# Fitting an antibody to an AraC/XylS-type helix-turn-helix domain

The surface this antibody covered was a largely helical face of a bacterial HTH araC/xylS-type domain-containing protein, where nonpolar patches lay among charged side chains and short loops. The binder was an Fv, made of a heavy and a light variable domain.

Target sequence: MPMQHAVIGALPGGKLRRVMAYIQSNLHRELRLAELSAVVHMSPYHFARLFKRATGVSPYRFVVHRRMDASIALLTTSTSSISSIARAVGFKTASHFATTFRRLTGVTPSAYQAGRAGVANSRAATSSARHSA

Starting Fv: VH: DVQLQESGPSLVKPSQTLSLTCSVTGDSKTRGEWSWIRKFPGNRLEYMGYVFSGGVTKYNPSLKSRISITRDTSKNQYYLDLNSVTTEDTATYYCANLYFDYWGQGTLVTVSA VL: DIVLTQSPATLSVTPGNSVSLSCRASQSNLLYLHWYQQKSHESPRLLIKYVLESMSGIPSRFSGSGSGTDFTLSINSVETEDFGMYFCQQKYFLYATFGGGTKLEIK

Here is the predicted structure of the unmutated complex.
Amino acid sequence: MPMQHAVIGALPGGKLRRVMAYIQSNLHRELRLAELSAVVHMSPYHFARLFKRATGVSPYRFVVHRRMDASIALLTTSTSSISSIARAVGFKTASHFATTFRRLTGVTPSAYQAGRAGVANSRAATSSARHSA
Amino acid sequence: DVQLQESGPSLVKPSQTLSLTCSVTGDSKTRGEWSWIRKFPGNRLEYMGYVFSGGVTKYNPSLKSRISITRDTSKNQYYLDLNSVTTEDTATYYCANLYFDYWGQGTLVTVSA
Amino acid sequence: DIVLTQSPATLSVTPGNSVSLSCRASQSNLLYLHWYQQKSHESPRLLIKYVLESMSGIPSRFSGSGSGTDFTLSINSVETEDFGMYFCQQKYFLYATFGGGTKLEIK
């Protein structure tokens, strides 16, 4: 029997919409692969493959990008601390949040929040900032 | 909620500076990102650039040497200046928020001698 | 930066028939692709965000699909009110670009 290239189907649009909505509603907490695959009644491995075919990225990267988009909205509208915003969008540490934000946007979260100066020079205000009341 | 309105001249001569104002009213004063977009006679849209309320700008590279987007947050107004215009800059100019769910009505600017 | 190529430039259709509008990105865009409709003498209107997510009030005959670099807006059973310009747009955090547009017109 000749070897044929299997055509792996993409995640059906209805299931994709369900898991995307689930992710959007639950960004603030840990989202495990098994949990996401259960939303659409699939094994984690099968889900991850079909999700990537449908979206172009792994479920993990998709979640990270949605978290970054949500963080931009919070940084735009509030003066909350960087660590508060990081937790609100589901990052365990402010350090990981800041590194990821800078990698994807080109600026630090603090520079972005402080009026979006948009340049690396504003990254000097880090680790030990304290405010007198 | 948020309303945007473009204003400025409808006719500009070649080599002059095109200057437009976007006035923003409603709930989103002083926060957010406001963009300028233009639509050419052939119906092509071009994203021109944006300004944050904090003054940071980003411009389309094709316009970088000619464009300036500025703001006056006390008036909640955002300004477009496009230098050294030619007839190819004839377009309908829009302001919009960064998420493009609020747009102005647009203003047609004709560049002709 | 990202270039969005829409095809065809013009699409003529008889009302009641279905159409597909194509948008191709020069780089993978991680589902930050959106679709806009612009009718004559109107401002653009957001139809679909994030490839798949219909805005409130958008008729169910509009749907989005695609992945990687290839994206499609589908209109099932085109109605006379659907004629006009359609644009894809990529907004990647702080950056946005528009495709060149597809004109949907009556055949």

All structures and binding effects described here were predicted by computation, and none was measured in an experiment. Residues are numbered sequentially along each chain, with no antibody numbering scheme. At each step, a script made one or more swaps in the best design so far, called the current lead, and the variant was compared with that lead.

## Light CDR1 and heavy CDR2

Step 1 changed light leucine 30 to isoleucine and gave a poorer predicted binder. The leucine had no stable contact with the target, and the variant could not be placed reliably, so the cause remained uncertain. The starting design stayed in the lead.

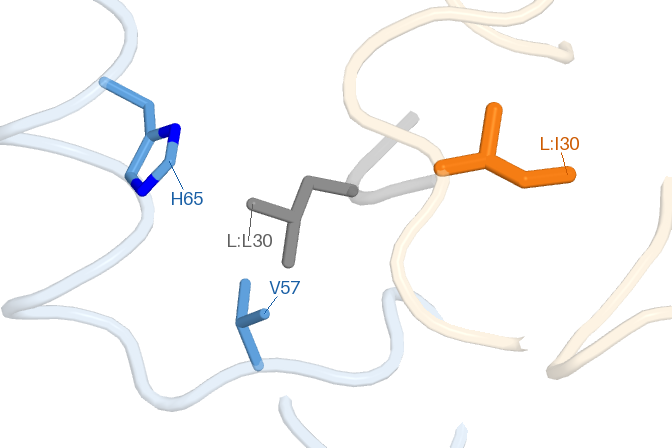
Light leucine 30 to isoleucine, overlaid on the earlier pose, with the old side chain gray, the new one orange and target Val57 and His65 blue. In every panel, a dashed line is a polar contact in that particular model; some don't hold up in repeat predictions, and the text doesn't count them.

Step 2, heavy valine 56 to isoleucine, left predicted binding about the same. The valine had only grazed target Ala117, and the variant's pose was too uncertain to show what the extra carbon did. Valine was retained.

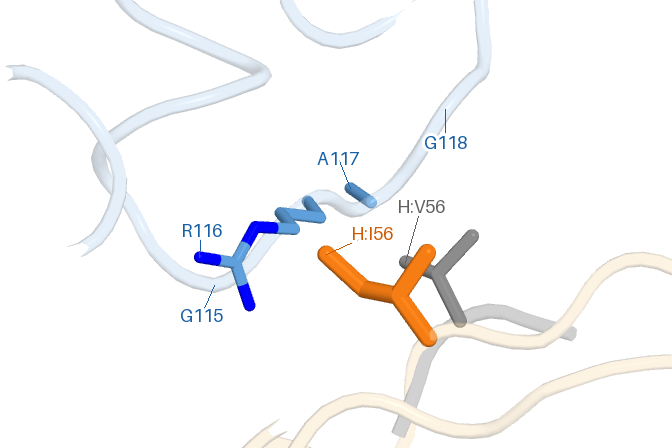
Heavy valine 56 to isoleucine, overlaid on the earlier pose beside target Gly115 to Gly118.

Step 3 changed heavy phenylalanine 52 to asparagine, and this far better predicted binder became the current lead. The phenyl ring had rested against target Tyr112, which the small, polar asparagine scarcely reached. The pose moved, and light Leu31 lost contact with target Phe62. These losses did not explain the gain, although removing a bulky ring may have let the Fv settle more favorably.

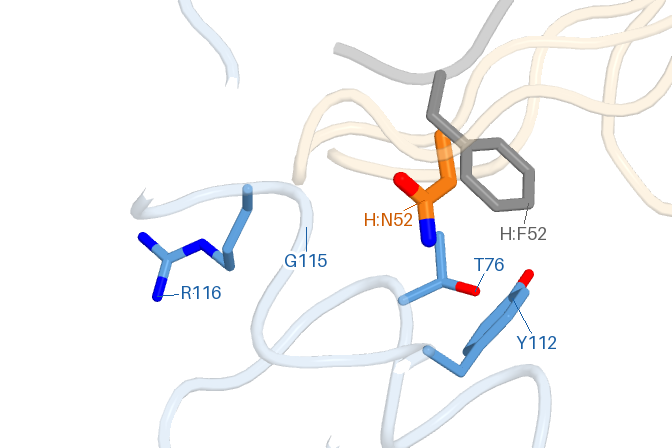
Heavy phenylalanine 52 to asparagine, with target Thr76, Tyr112, Gly115 and Arg116.

Step 4 combined heavy glycine 55 to aspartate with heavy lysine 58 to glutamine, a pair predicted to weaken binding. The glycine had brushed target Val119, while the lysine and both replacements made no lasting contact. In the altered pose, heavy Asn52 lay against target Tyr112, but light Leu30 left target His65. Lost loop flexibility or a more negative charge could have contributed. Neither swap was kept.

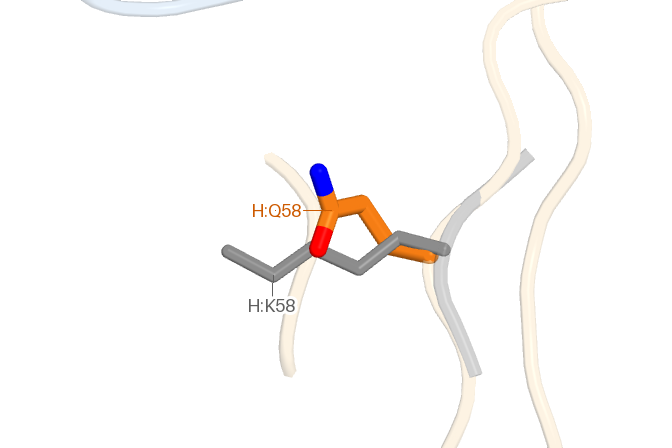
Heavy lysine 58 to glutamine, with the old binder overlaid on the new pose and no target residue near enough to draw.

## Around target His65 and Tyr112

Step 5 paired heavy valine 56 to leucine with light tyrosine 32 to arginine. The result was a better predicted binder, and both swaps were carried forward. Heavy Leu56 leaned on target Tyr112, as the valine by then did. Light Arg32, like the tyrosine, touched and hydrogen-bonded to target His65, but it added a salt bridge to target Asp69, despite the nearby positive charge of target Arg66. As the pose adjusted, the light Leu30 backbone gained a hydrogen bond to target Arg66, and light Tyr92 left target His65. The charge pair was a plausible source of the gain, though this step could not separate the swaps.

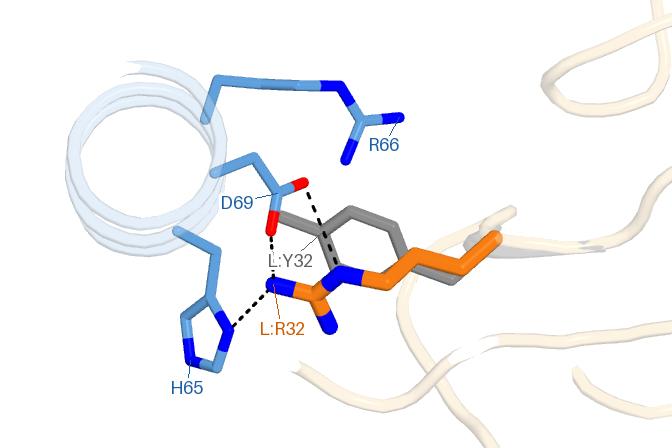
Light tyrosine 32 to arginine, with target His65, Arg66 and Asp69.

Step 6, heavy glutamate 33 to tyrosine, was predicted to weaken binding and was dropped. Glutamate had hydrogen-bonded to target Tyr112. The new ring lay against target Thr76 and Tyr112 and bonded to the latter's backbone. However, the Fv moved, separating heavy Leu98 from target Ala73 and light Leu94 from target Thr105. Making room for the ring apparently cost more than its contacts returned.

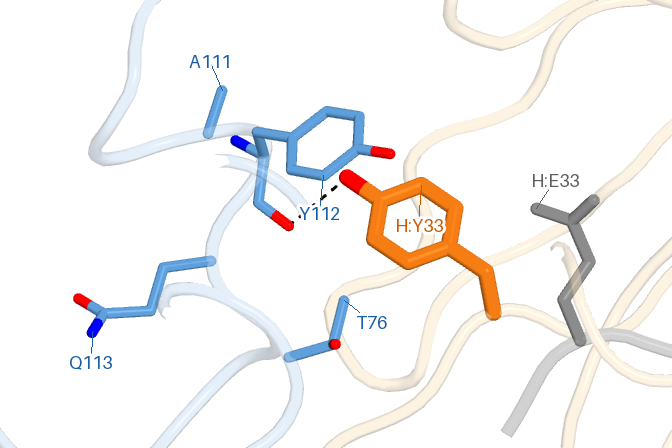
Heavy glutamate 33 to tyrosine, with target Thr76, Ala111, Tyr112 and Gln113.

Step 7 changed light leucine 30 to phenylalanine, producing a better predicted binder that took over as the current lead. The ring kept leucine's contacts with target Val57 and His65 and also reached target Arg61, although the backbone hydrogen bond to target Arg66 was no longer seen. Light Leu31 regained target Phe62, and light Tyr92 regained target His65. A broad, flat side chain probably covered this patch more fully.

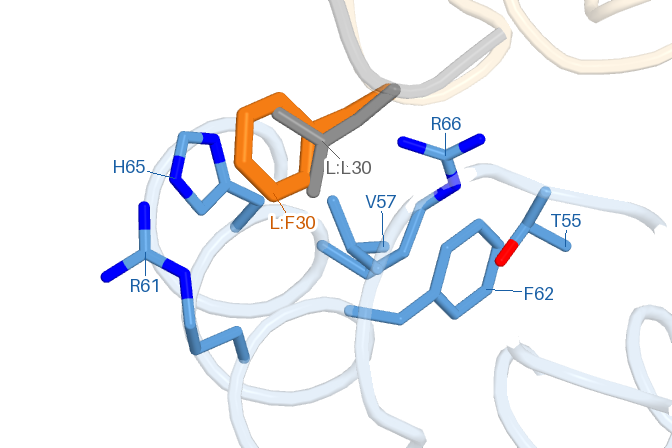
Light leucine 30 to phenylalanine, among target residues including Val57, Arg61, Phe62 and His65.

Step 8 made two neighboring swaps, light leucine 31 to glutamine and light arginine 32 to tyrosine, and gave a far poorer predicted binder. Glutamine still touched target Thr55 and Phe62 and gained a backbone hydrogen bond to target Arg66, but it lost target Met20. Tyrosine contacted target His65, Arg66 and Asp69 but could form no salt bridge. Elsewhere, light Phe93 reached target Asp69, heavy Arg31 lost its bond to the target Ser78 backbone, and heavy Leu98 left target Ala73. Giving up both a nonpolar contact and a charge pair may explain the large drop. The lead was unchanged.

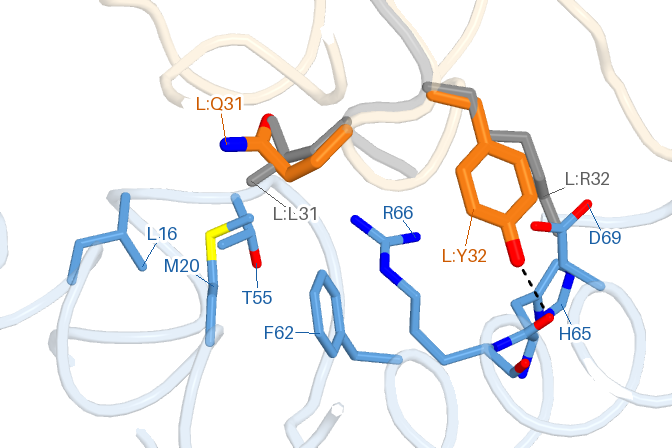
Light leucine 31 to glutamine and arginine 32 to tyrosine, with target residues including Met20, Phe62, His65 and Asp69.

## Light CDR3 and the surrounding loops

Step 9, light phenylalanine 93 to leucine, made little difference to predicted binding, so phenylalanine stayed. In a shifted pose, leucine lost target His65 but still met target Met68, Ile72, Leu104 and Thr105. This mostly hydrophobic patch seemed to accept an aliphatic side chain as readily as a ring.

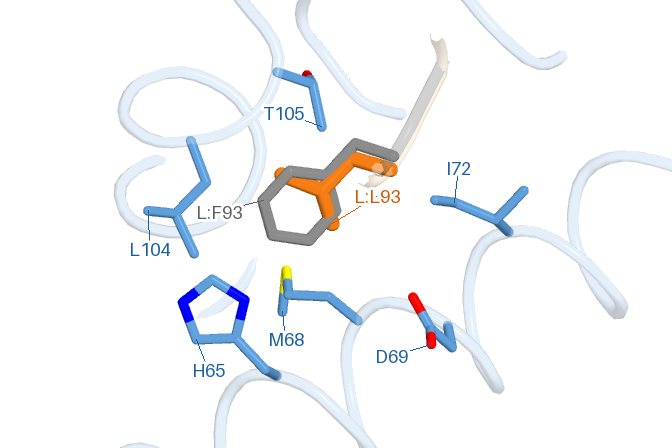
Light phenylalanine 93 to leucine, facing target residues including Met68, Ile72, Leu104 and Thr105.

Step 10 joined heavy glycine 54 to threonine with light tyrosine 92 to arginine. Together they were predicted to weaken binding greatly, and both were discarded. Threonine, like glycine, only skimmed the region around target Gly115, while arginine gave up the tyrosine's contact with target His65 and found no regular partner. The pose changed, drawing heavy Arg31 off target Thr77 and Ser78. Either a constrained heavy loop or the missing light-chain ring could have been responsible.

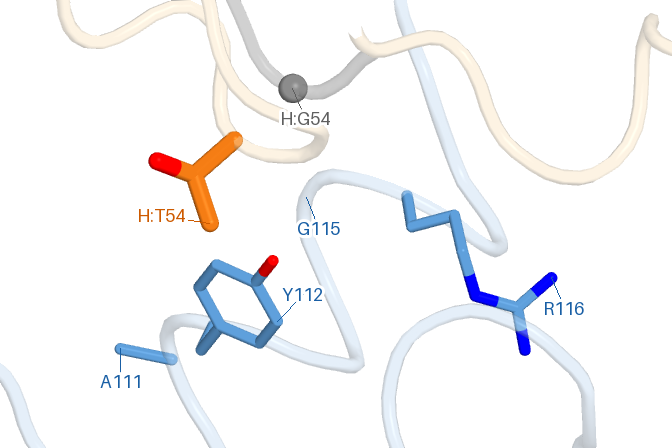
Heavy glycine 54 to threonine, with the old binder overlaid on the new pose near target Ala111, Tyr112, Gly115 and Arg116.

Step 11 combined light arginine 32 to glutamine with light phenylalanine 93 to leucine, giving a poorer predicted binder that was set aside. Leucine made the same contacts as in step 9. Glutamine, shorter than arginine and neutral, lost the hydrogen bonds to target His65 and the salt bridge to target Asp69. Because the leucine swap alone had been neutral in this same lead, the loss of light Arg32 was the likely cause.

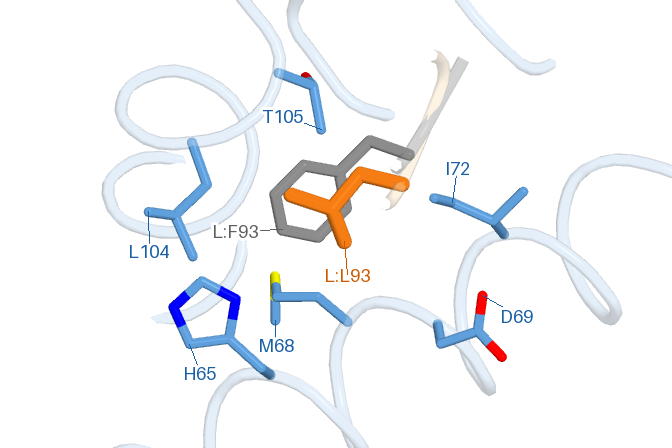
Light phenylalanine 93 to leucine, with target residues including His65, Met68, Asp69 and Ile72.

## The two flanks of the interface

Step 12 changed heavy arginine 31 to glutamate and light tyrosine 50 to phenylalanine. Binding was predicted to weaken, and the current lead stood. Arginine had stretched along target Thr77, Ser78 and Thr79, hydrogen-bonding to the backbones of target Ser78 and Gln113. Glutamate, whose carboxylate cannot donate such bonds, held none of these contacts. Phenylalanine stayed against target Arg66 but lacked the hydroxyl that had bonded to target Asp69. The pose also moved, and heavy Gly32 and Leu98 both lost hold of target Thr76.

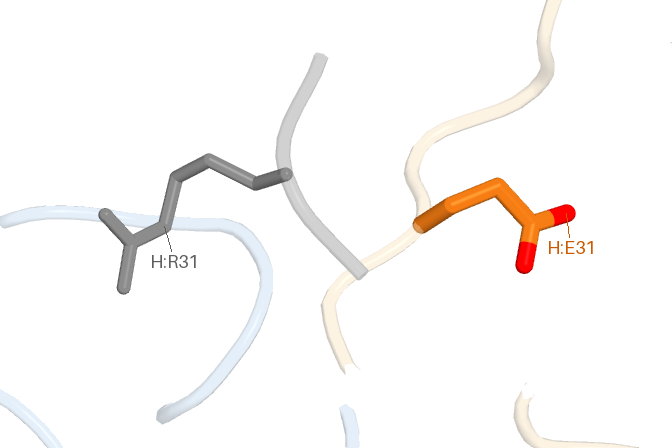
Heavy arginine 31 to glutamate, with the old binder overlaid on the new pose and no target residue within drawing range.

Step 13, light leucine 31 to phenylalanine together with light valine 51 to alanine, was predicted to strengthen binding, and both swaps entered the lead. The ring kept target Met20 and Thr55 and exchanged target Phe62 for Leu16, a suitably nonpolar partner. Neither residue at light position 51 held a contact, but the adjacent light Leu52 gained a backbone hydrogen bond to target Arg17. The larger ring, the smaller neighbor or both may have improved the fit.

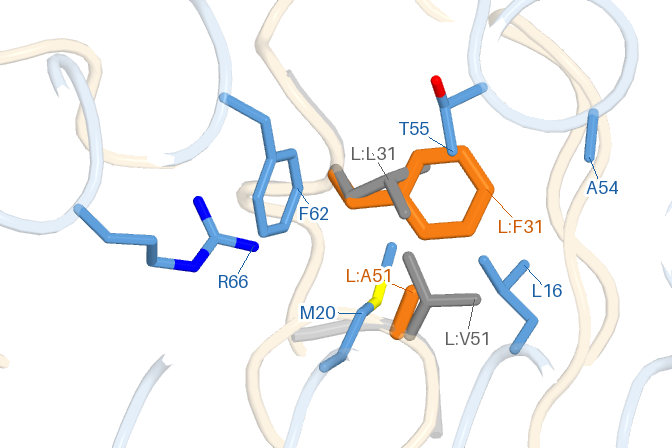
Light leucine 31 to phenylalanine and valine 51 to alanine, with target residues including Leu16, Met20, Thr55 and Phe62.

Step 14 returned light phenylalanine 30 to leucine and yielded a poorer predicted binder. Leucine kept target Val57, His65 and the backbone bond to target Arg66, but touched target Phe62 in place of Arg61. Light Ser28 gained a hydrogen bond to the target Thr55 backbone, while light Leu52 lost its bond to target Arg17. Phenylalanine was kept, and as in step 7, its reach toward target Arg61 appeared useful.

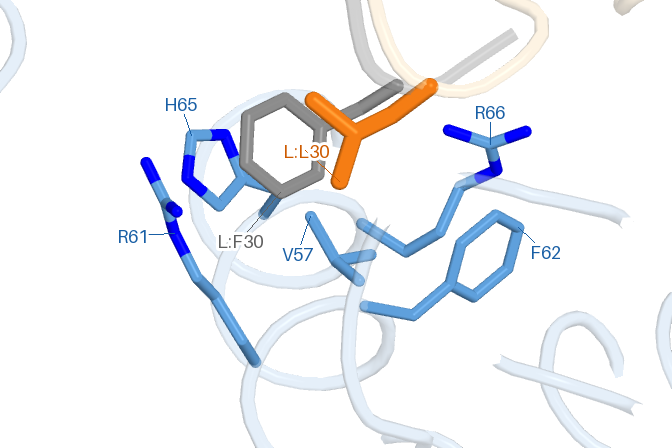
Light phenylalanine 30 to leucine, with target Val57, Arg61, Phe62, His65 and Arg66.

## Side chains near target Tyr112 and Arg66

Step 15 changed heavy tyrosine 50 to leucine, with essentially no effect on predicted binding. The tyrosine had only marginal contact with target Tyr112, which may be why leucine could do without it. Heavy Tyr99 also lost its bond to the target Asp69 backbone, and light Leu94 left target Thr105, at no evident cost. The swap was not adopted.

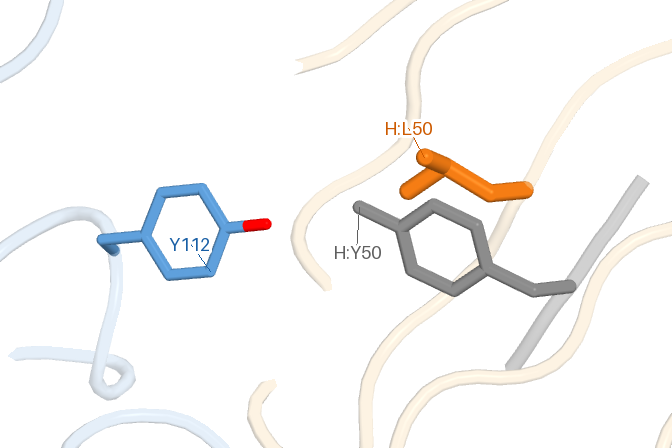
Heavy tyrosine 50 to leucine, beside target Tyr112.

Step 16 combined heavy glutamate 33 to tyrosine with light phenylalanine 30 to leucine. This far poorer predicted binder did not replace the lead. Tyrosine touched target Thr76 but lost the hydrogen bond to target Tyr112, and leucine again fell short of target Arg61. In the new pose, heavy Tyr99 bonded to the target Ala73 backbone, but heavy Arg31 left target Thr77 and Ser78, and heavy Asn52 lost its bond to the target Tyr112 backbone. Each swap had been unfavorable alone, and their costs seemed to accumulate.

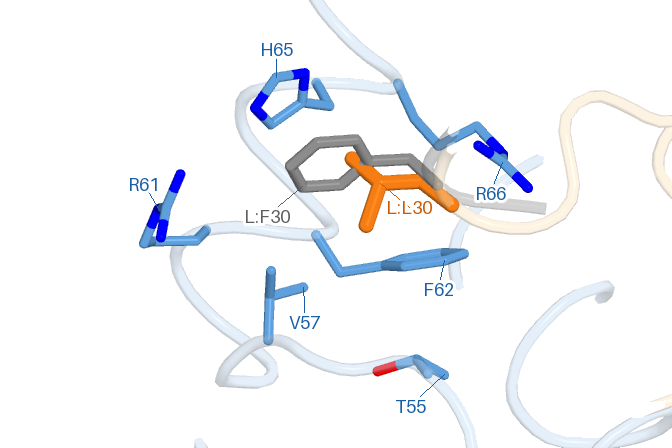
Light phenylalanine 30 to leucine, among target residues including Thr55, Val57, Arg61 and His65.

Step 17, light tyrosine 50 to histidine, left predicted binding about level, and tyrosine remained. Histidine preserved the contact with target Arg66 without the hydrogen bond to target Asp69. That bond thus looked dispensable, which pointed to heavy Arg31 as the more important loss in step 12, although both the replacement and the lead differed there.

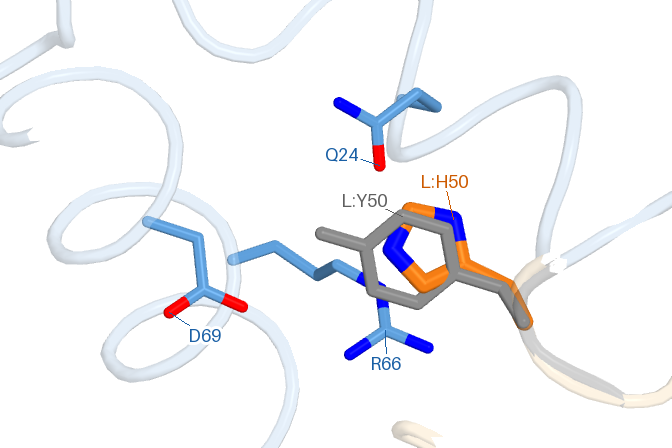
Light tyrosine 50 to histidine, with target Gln24, Arg66 and Asp69.

## The interface as a whole

The best design overall came from step 13. It carried heavy Asn52 and Leu56 with light Phe30, Phe31, Arg32 and Ala51. It was a far better predicted binder than the starting Fv, and its interface was modelled with confidence.

Final Fv: VH: DVQLQESGPSLVKPSQTLSLTCSVTGDSKTRGEWSWIRKFPGNRLEYMGYVNSGGLTKYNPSLKSRISITRDTSKNQYYLDLNSVTTEDTATYYCANLYFDYWGQGTLVTVSA VL: DIVLTQSPATLSVTPGNSVSLSCRASQSNFFRLHWYQQKSHESPRLLIKYALESMSGIPSRFSGSGSGTDFTLSINSVETEDFGMYFCQQKYFLYATFGGGTKLEIK

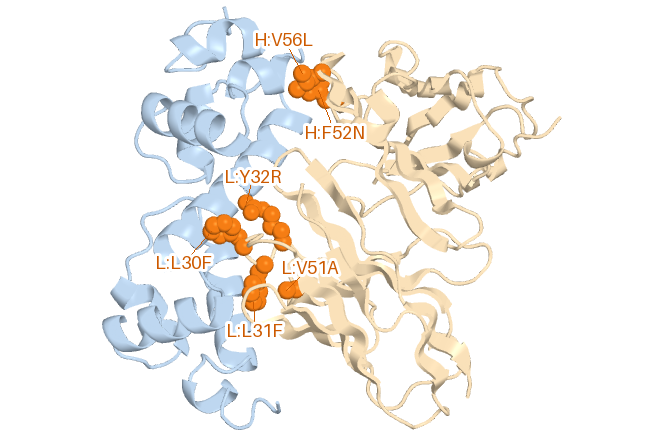
The whole final complex, with the target pale blue, the binder pale orange and the side chains that differ from the start as orange spheres.

On the light chain, the predictions favored two aromatic residues followed by a positive one. Light Phe30 covered target Val57, Arg61 and His65, and light Arg32 engaged target His65 and Asp69. Between them, light Phe31 met target Leu16 and Met20, though its benefit was never separated from that of light Ala51. Light position 93 accepted either phenylalanine or leucine against target Met68, Ile72 and Leu104, and light position 50 accepted tyrosine or histidine against target Arg66.

On the heavy chain, the predictions favored polar partners for target Tyr112, namely heavy Glu33 and Asn52, with heavy Leu56 supplying nonpolar contact alongside. They also appeared to favor a long hydrogen-bond donor, heavy Arg31, along the target loop from Thr77 to Thr79.

The predictions argued against the aromatic rings tried at heavy positions 33 and 52, leucine or isoleucine at light position 30, and removing the charge at light position 32. Replacing heavy Gly54, Gly55 or Lys58, replacing light Tyr92, or putting glutamine at light position 31 also looked risky, but those swaps were seen only in pairs.